The starting design was a 119-residue nanobody directed at a PaaI family thioesterase from Oceanidesulfovibrio. Nothing was tested at the bench: all structures and effects on binding are model predictions.

Target sequence: MVSSDYLNALLRGDLHVNRLFAFLGVEVVVLEPEECVLGLVIRPELLQGAGIMPGGIAATLLDEAMAHVVLAGMQNSQSTATVELSVRFLAPVAESEHVTARARPLKRGKRVVTVEAELLKDDGTIAAKGMASFLVT

Starting nanobody: QVQLVESGGGLVQAGGSLRLSCAASGITSGIYFMGWYRQAPGKERELVAGIFSRSGNIYYADSVKGRFTISRDNAKNTVYLQMNSLKPEDTAVYYCAALRLGSKIKRYWGQGTQVTVSS

Modelled complex:
Amino acid sequence: MVSSDYLNALLRGDLHVNRLFAFLGVEVVVLEPEECVLGLVIRPELLQGAGIMPGGIAATLLDEAMAHVVLAGMQNSQSTATVELSVRFLAPVAESEHVTARARPLKRGKRVVTVEAELLKDDGTIAAKGMASFLVT
Amino acid sequence: QVQLVESGGGLVQAGGSLRLSCAASGITSGIYFMGWYRQAPGKERELVAGIFSRSGNIYYADSVKGRFTISRDNAKNTVYLQMNSLKPEDTAVYYCAALRLGSKIKRYWGQGTQVTVSS
């Protein structure tokens, strides 16, 4: 069950409850029904051969931020899955850069939640923008 | 406003050690990352080490791994950088930085402290 225990563990900084967050080194900055913010410093292990964060990592951060804003607004017995994800890549992210993925809901329907997010560098540059639809069951 | 006060820089022989500290004051709620950047003459400012407030996750630049250790005292909103086995290449102005989430994400800088490593 996606539960308040899982969300509370993330809010305590206990990343072992999400192996992907632990692997990436994700900071959960905000986790609320109206907003999720994830932070990350880009380590060399997250780079492709040109020394740039791959679009797949950017998309993963956006998808996870959007998914977690959905989770934060769900009842404990519900689950969610990404149905559609769209990402535009706007600027490169290099090693050692700090980025945040900031997500908020656009619409919370009964079964479908539509979410938007942006990946920001700490100078205010938008590195990527995303939208997604999530099924809630 | 966040105010960052640094201390601990100086002149040291190669192989020596220094410990930098940075205390944050002012509106410190919402600070989620603190770290140390450095800028050598003619070079861009680079992130050397940083620590996230909630998870405790730490970043180190490859050039300092195994030699530098970042730590924090959350009760005092203070971060430390223990710099061991210093090399002339570590010579730079070291800046404390903090990232705070308010309505926007803002980065705040300290005044900088000079570290000079002589051979």
């Amino acid at each position: 069950m996606v539960s308040s225990d899982y969300l509370n563990a993330l809010l305590r900084g206990d990343l072992h409850v999400n192996r992907l967050f632990a692997f990436l080194g994700v900071e959960v900055v905000v986790l609320e029904p109206e907003e999720c913010v994830l932070g990350l410093v880009i380590r060399p292990e997250l780079l492709q051969g040109a020394g740039i964060m791959p679009g797949g990592i950017a998309a993963t951060l956006l998808d996870e931020a959007m998914a977690h804003v959905v989770l934060a607004g769900m009842q404990n017995s519900q689950s969610t899955a990404t149905v559609e994800l769209s990402v535009r890549f706007l600027a490169p992210v290099a090693e050692s850069e700090h980025v945040t993925a900031r997500a908020r809901p656009l619409k919370r329907g009964k079964r479908v939640v539509t979410v938007e997010a942006e990946l920001l560098k700490d100078d205010g540059t938008i590195a990527a923008k995303g939208m997604a639809s999530f099924l809630v069951t | 406003q966040v105010q960052l006060v640094e201390s601990g820089g100086g002149l040291v022989q190669a192989g020596g050690s220094l410990r930098l500290s940075c205390a944050a004051s002012g509106i410190t709620s919402g600070i989620y990352f603190m770290g140390w950047y450095r800028q050598a003459p003619g070079k861009e400012r680079e992130l050397v080490a940083g620590i996230f407030s909630r998870s405790g996750n730490i970043y180190y630049a490859d050039s300092v791994k195994g030699r530098f250790t970042i730590s924090r005292d959350n009760a005092k909103n203070t971060v430390y950088l223990q710099m061991n086995s210093l090399k002339p290449e570590d010579t730079a102005v070291y800046y404390c930085a903090a990232l705070r989430l308010g309505s926007k994400i803002k980065r705040y800088w300290g005044q900088g402290t000079q570290v000079t490593v002589s051979s």

Residues are numbered sequentially along each chain, not by an antibody scheme. The nanobody lay across a set of target strands. Its Tyr32 and Phe33 (CDR1) and Phe52 (CDR2) gathered around target His98, while its Arg54 and Ser55 hydrogen-bonded to the target's backbone and Glu27, respectively. In CDR3, Leu101 covered target Val29 and Val30, and Arg107 formed a salt bridge with target Asp122.

## Round 1: four positions across the CDRs

Together, Y32F, F33W, F52Y and S103P were predicted to improve binding. Tyr52 stayed against target Glu27, Gly39 and His98, and added hydrogen bonds to His98 and the Leu40 backbone, as its new hydroxyl allows. Phe32 retained only target Val29, Trp33 kept its predecessor's partners, and the Pro103 backbone bonded to target Arg104 as well as Arg102. No single substitution could be credited, and all four entered the parent sequence.

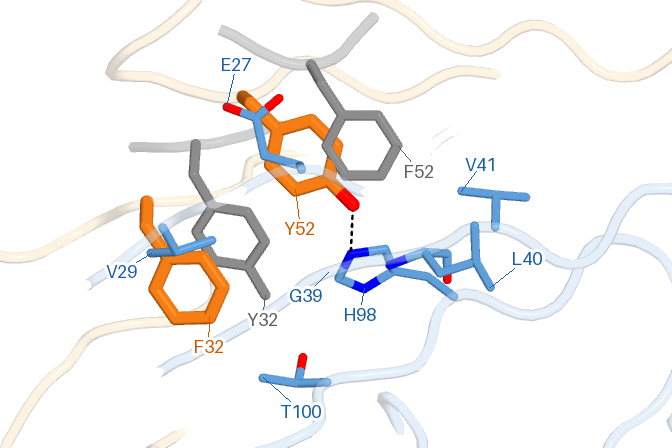
F52Y and Y32F near target Glu27, Val29, His98 and Thr100, with old side chains gray, new ones orange and target residues blue. Only one of the repeated predictions is pictured each time, with dashes for its possible hydrogen bonds; the text follows the consensus of the predictions, so the two can differ.

## Round 2: position 59

Y59P came out behind the parent sequence in the prediction. Tyr59 had touched target Val41 and hydrogen-bonded to Ser96; proline kept only Val41. Binder Tyr37 also lost its bond to target Asp122. Proline lacks a backbone NH and may have disturbed the binder's strand.

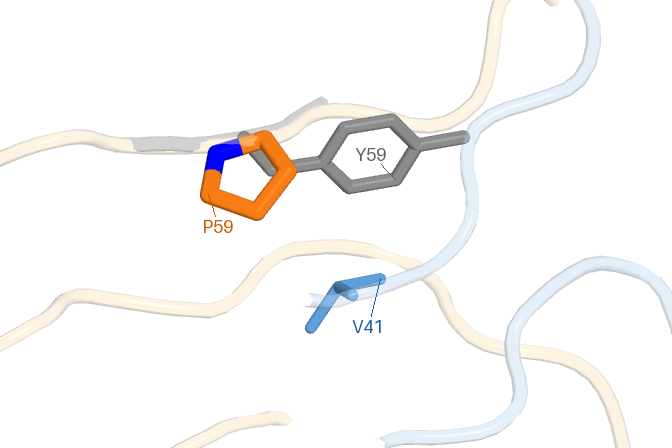
Y59P beside target Val41, with the old binder laid onto the new pose.

## Round 3: position 52

Y52D made the nanobody far less likely to bind, by the model, which could not place it reliably. Aspartate removed the ring lying against target Gly39 and His98, and probably brought an unwelcome negative charge close to Glu27.

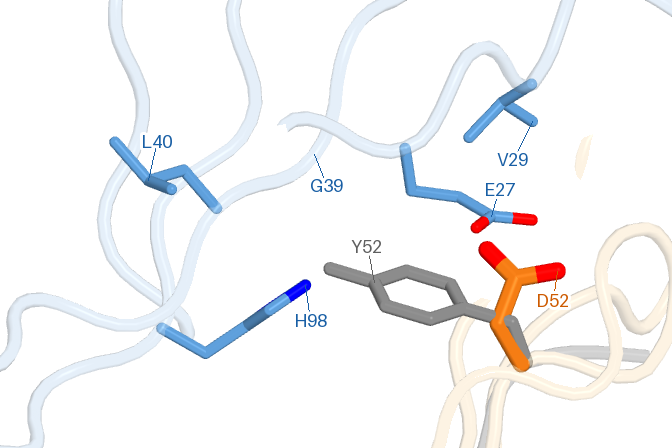
Y52D laid onto the earlier pose, near target Glu27, Gly39 and His98.

## Round 4: position 59

Y59V gave a better predicted binder and joined the parent sequence. Like proline, valine kept target Val41 and gave up Ser96, so that hydrogen bond appeared dispensable. A branched, strand-favoring side chain may suit this hydrophobic contact without straining the backbone. Binder Tyr52 also gained contact with target Val29.

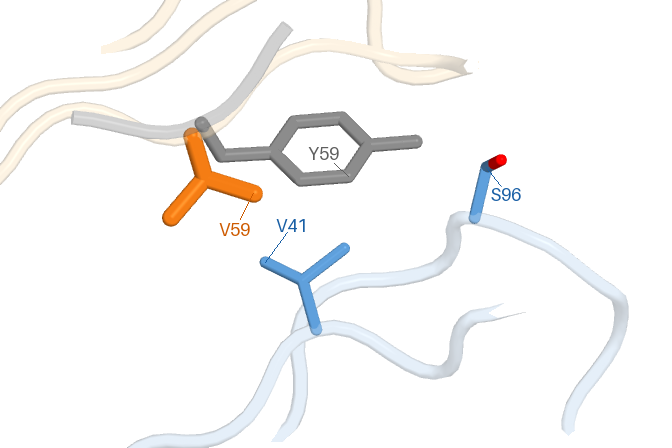
Y59V with target Val41 and Ser96.

## Round 5: positions 32, 54, 55 and 105

The combination of F32L, R54L, S55R and I105M was predicted to impair binding severely, and no dependable complex emerged. It removed the side chains bonding to the target's Leu11 and Val28 backbone (Arg54) and to Glu27 (Ser55), while reshaping two hydrophobic contacts. Their separate effects were unresolved.

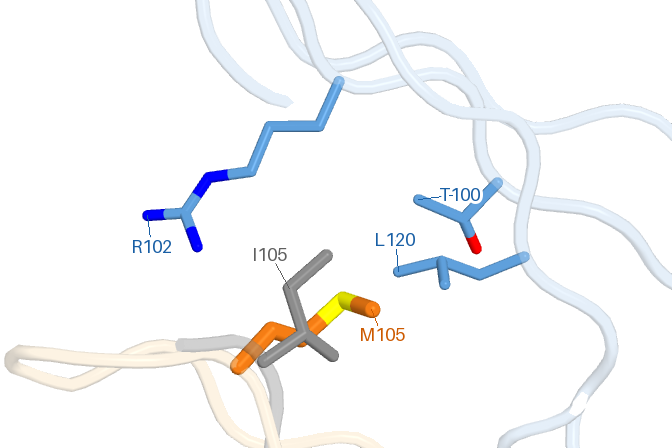
I105M laid onto the earlier pose, near target Thr100, Arg102 and Leu120.

## Round 6: position 32

With F32Y, the design fell far behind in the prediction. Phe32 had rested against target Val29 and Thr100. The restored tyrosine kept Val29 and hydrogen-bonded to Thr100, but binder Tyr37 lost contact with target Asp122, and Pro103 its bond to target Arg104. The hydroxyl may have shifted the fit, although the contacts did not explain so large a drop.

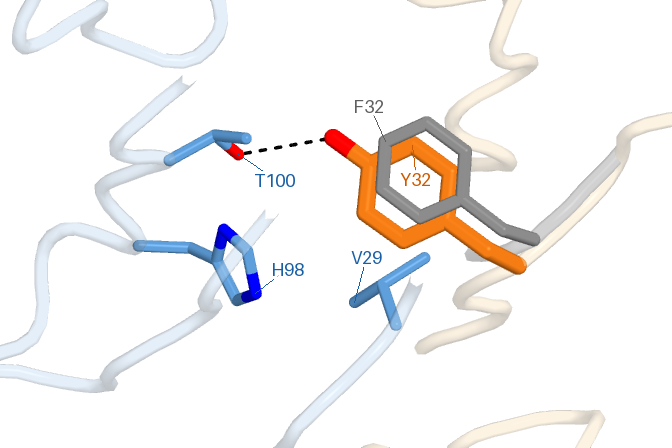
F32Y with target Val29, His98 and Thr100.

## Round 7: positions 32, 52, 59 and 101

F32Q, Y52I, V59M and L101W together produced a much poorer predicted binder, whose placement was uncertain. Two rings facing target Val29 disappeared, along with the hydrogen bond to His98, and bulkier residues replaced those touching target Val41 and Val30. Any of these could have contributed.

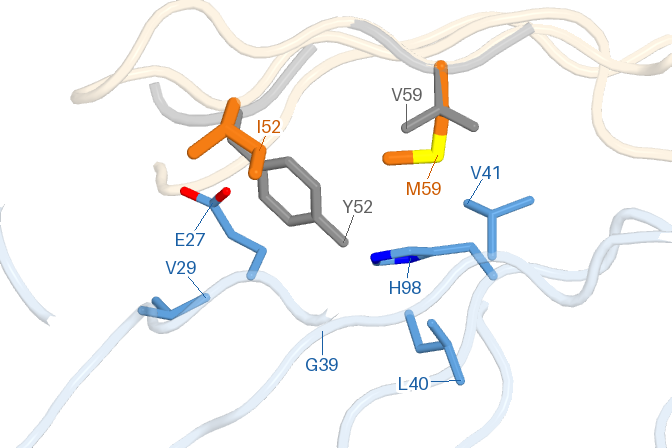
Y52I and V59M laid onto the earlier pose, near target Glu27, Val41 and His98.

## Round 8: position 33

W33A was predicted to impair binding sharply, leaving no trustworthy binding mode. Trp33 had leaned on target His98. Alanine's methyl group presumably could neither fill that space nor support the neighboring binder side chains.

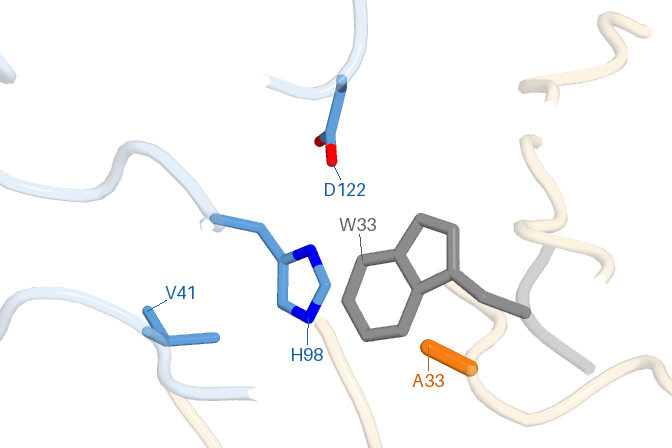
W33A with target Val41, His98 and Asp122.

## Round 9: position 52

Carrying Y52T, the nanobody was much less likely to bind, by the model, and found no convincing position. Threonine offers a hydroxyl, but is probably too short to reach target His98 while covering Glu27, Val29 and Gly39 as tyrosine had. Being neutral, it suggested that losing the ring was damaging even without aspartate's charge.

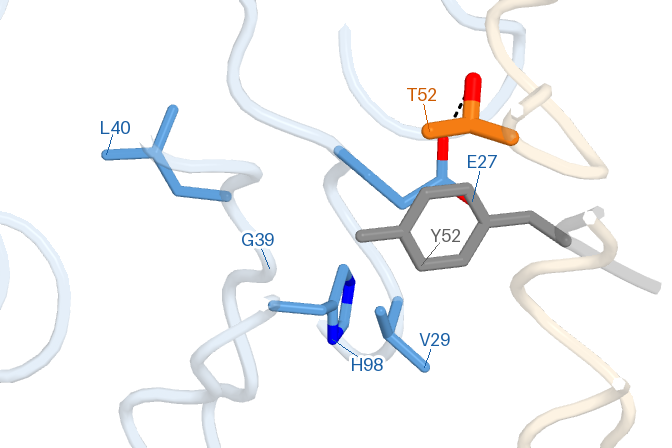
Y52T with target Glu27, Val29, Gly39 and His98.

## Round 10: position 54

R54M came out far behind in the prediction. Arg54 had hydrogen-bonded to the backbone of target Leu11 and Val28, whereas methionine made no lasting contact. Though also long and flexible, methionine cannot donate hydrogen bonds to backbone carbonyls, which likely explained the loss.

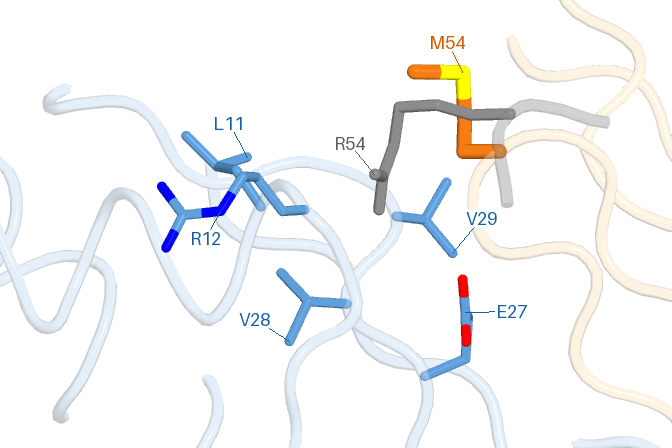
R54M with target Leu11, Val28 and Val29.

## Round 11: position 107

R107S was predicted to improve binding and was carried into the parent sequence. By this stage Arg107 lay against target Asp123 and Gly124, without its original salt bridge. Serine hydrogen-bonded to the Asp122 backbone, and binder Leu99 and Trp109 gained contact with that residue. The smaller side chain may have let this target loop settle closer.

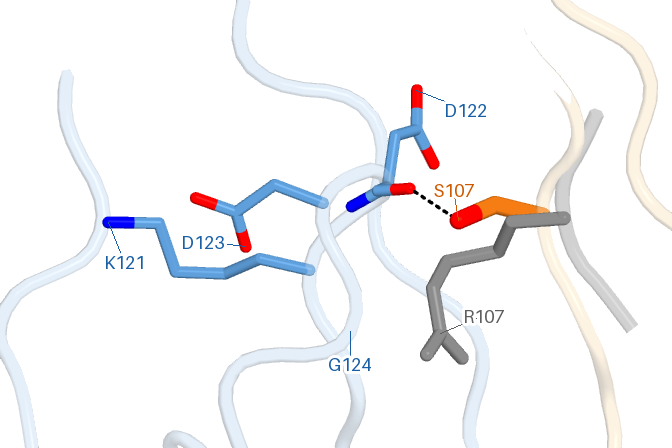
R107S with target Lys121, Asp122, Asp123 and Gly124.

## Round 12: positions 52, 55, 99 and 101

Combining Y52F, S55K, L99I and L101I yielded a far poorer predicted binder. Phe52 still touched target His98 but could not hydrogen-bond to it, and Lys55 traded the bond to target Glu27 for contact with Arg12, a like charge. Ile99 stayed against target Asp122, while Ile101 only grazed the target where leucine had covered Val30 and Val37. The drop could not be assigned to one substitution.

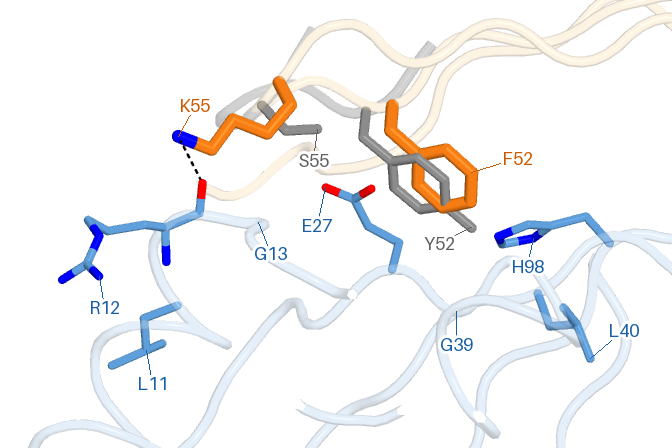
Y52F and S55K with target Arg12, Glu27, Gly39 and His98.

## Round 13: position 32

F32T left the design less likely to bind, by the model. Threonine held on to target Val29 but no longer reached Thr100, and binder Leu101 slipped off target Val30. Together with the tyrosine result, this suggested a preference for a large side chain without a polar group.

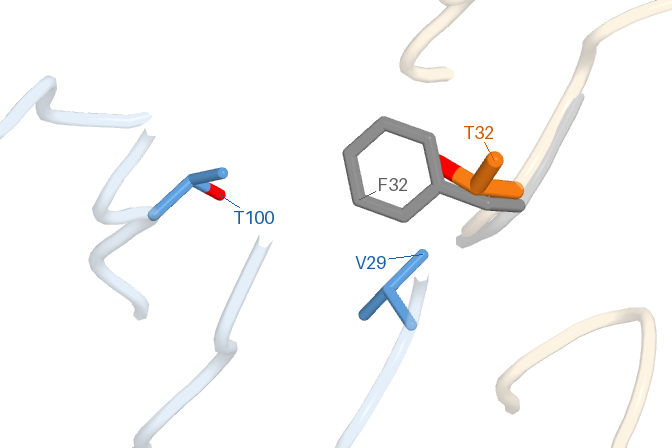
F32T with target Val29 and Thr100.

## Round 14: position 103

P103A came out about level in the prediction, so the parent sequence kept proline. Alanine preserved the hydrogen bonds to target Arg102 and Arg104, which came from the binder's backbone and evidently did not require the proline ring. Binder Leu101 lost target Val30 here too, with no apparent cost.

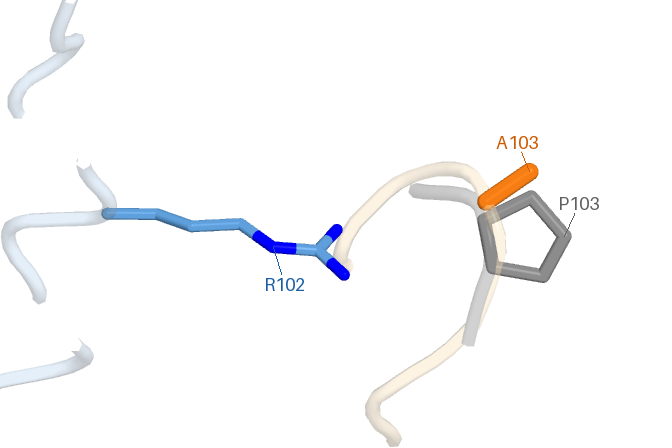
P103A beside target Arg102.

## Round 15: positions 52, 54, 102 and 103

Y52H, R54M, G102W and P103E were jointly predicted to impair binding greatly. His52 retained only target Glu27, and neither Met54 nor Trp102 made persistent contact, although binder Gly102 had bonded to target Arg102. Glu103 kept its backbone bond to Arg102 but lost the one to Arg104. R54M had been very costly alone and may have accounted for much of the drop.

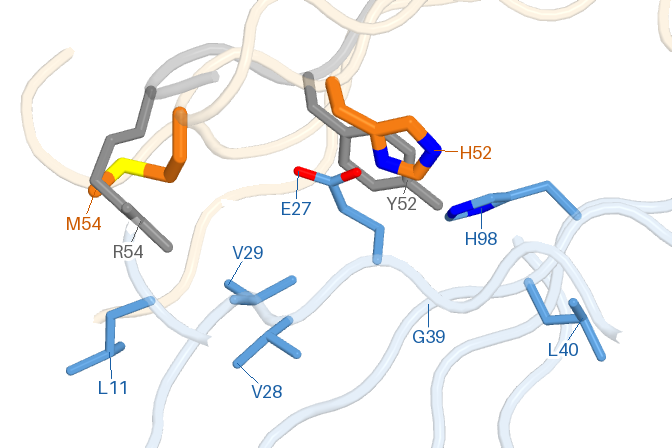
Y52H and R54M with target Leu11, Glu27, Val28 and His98.

## The final design and the target's preferences

The best design came from round 11 and carried Y32F, F33W, F52Y, Y59V, S103P and R107S. It was a far better predicted binder than the start, with a confidently modelled interface.

Final nanobody: QVQLVESGGGLVQAGGSLRLSCAASGITSGIFWMGWYRQAPGKERELVAGIYSRSGNIVYADSVKGRFTISRDNAKNTVYLQMNSLKPEDTAVYYCAALRLGPKIKSYWGQGTQVTVSS

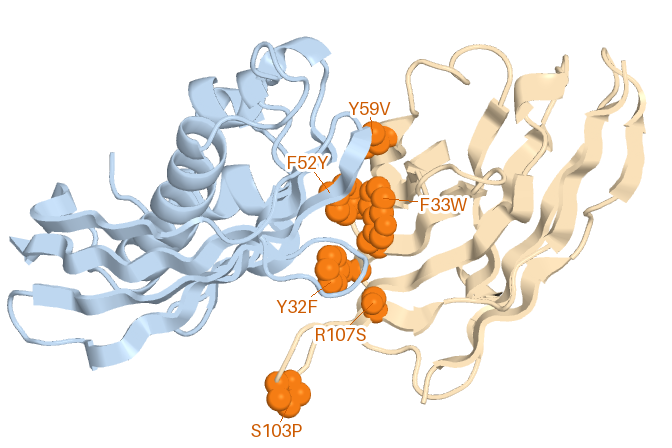
The final complex, with the target pale blue, the binder pale orange and side chains differing from the start as orange spheres.

The predictions favored an aromatic cluster over the target's strands: binder Phe32 against Val29 and Thr100, Trp33 against His98, and Tyr52 spanning Glu27, Val29 and His98 with a hydrogen bond to the last. Around it, they favored arginine at binder position 54 to bond with the target's backbone, valine at 59 against target Val41, and a small serine at 107 beside the target's Asp122 loop. Binder Ser55 and Asn57 bonded to target Glu27 but were never varied alone, and position 103 accepted proline or alanine.

The changes to avoid, by the model, were shrinking the rings at binder positions 32, 33 or 52, adding a hydroxyl at 32, removing the hydrogen-bond donors at 54, and placing proline at 59.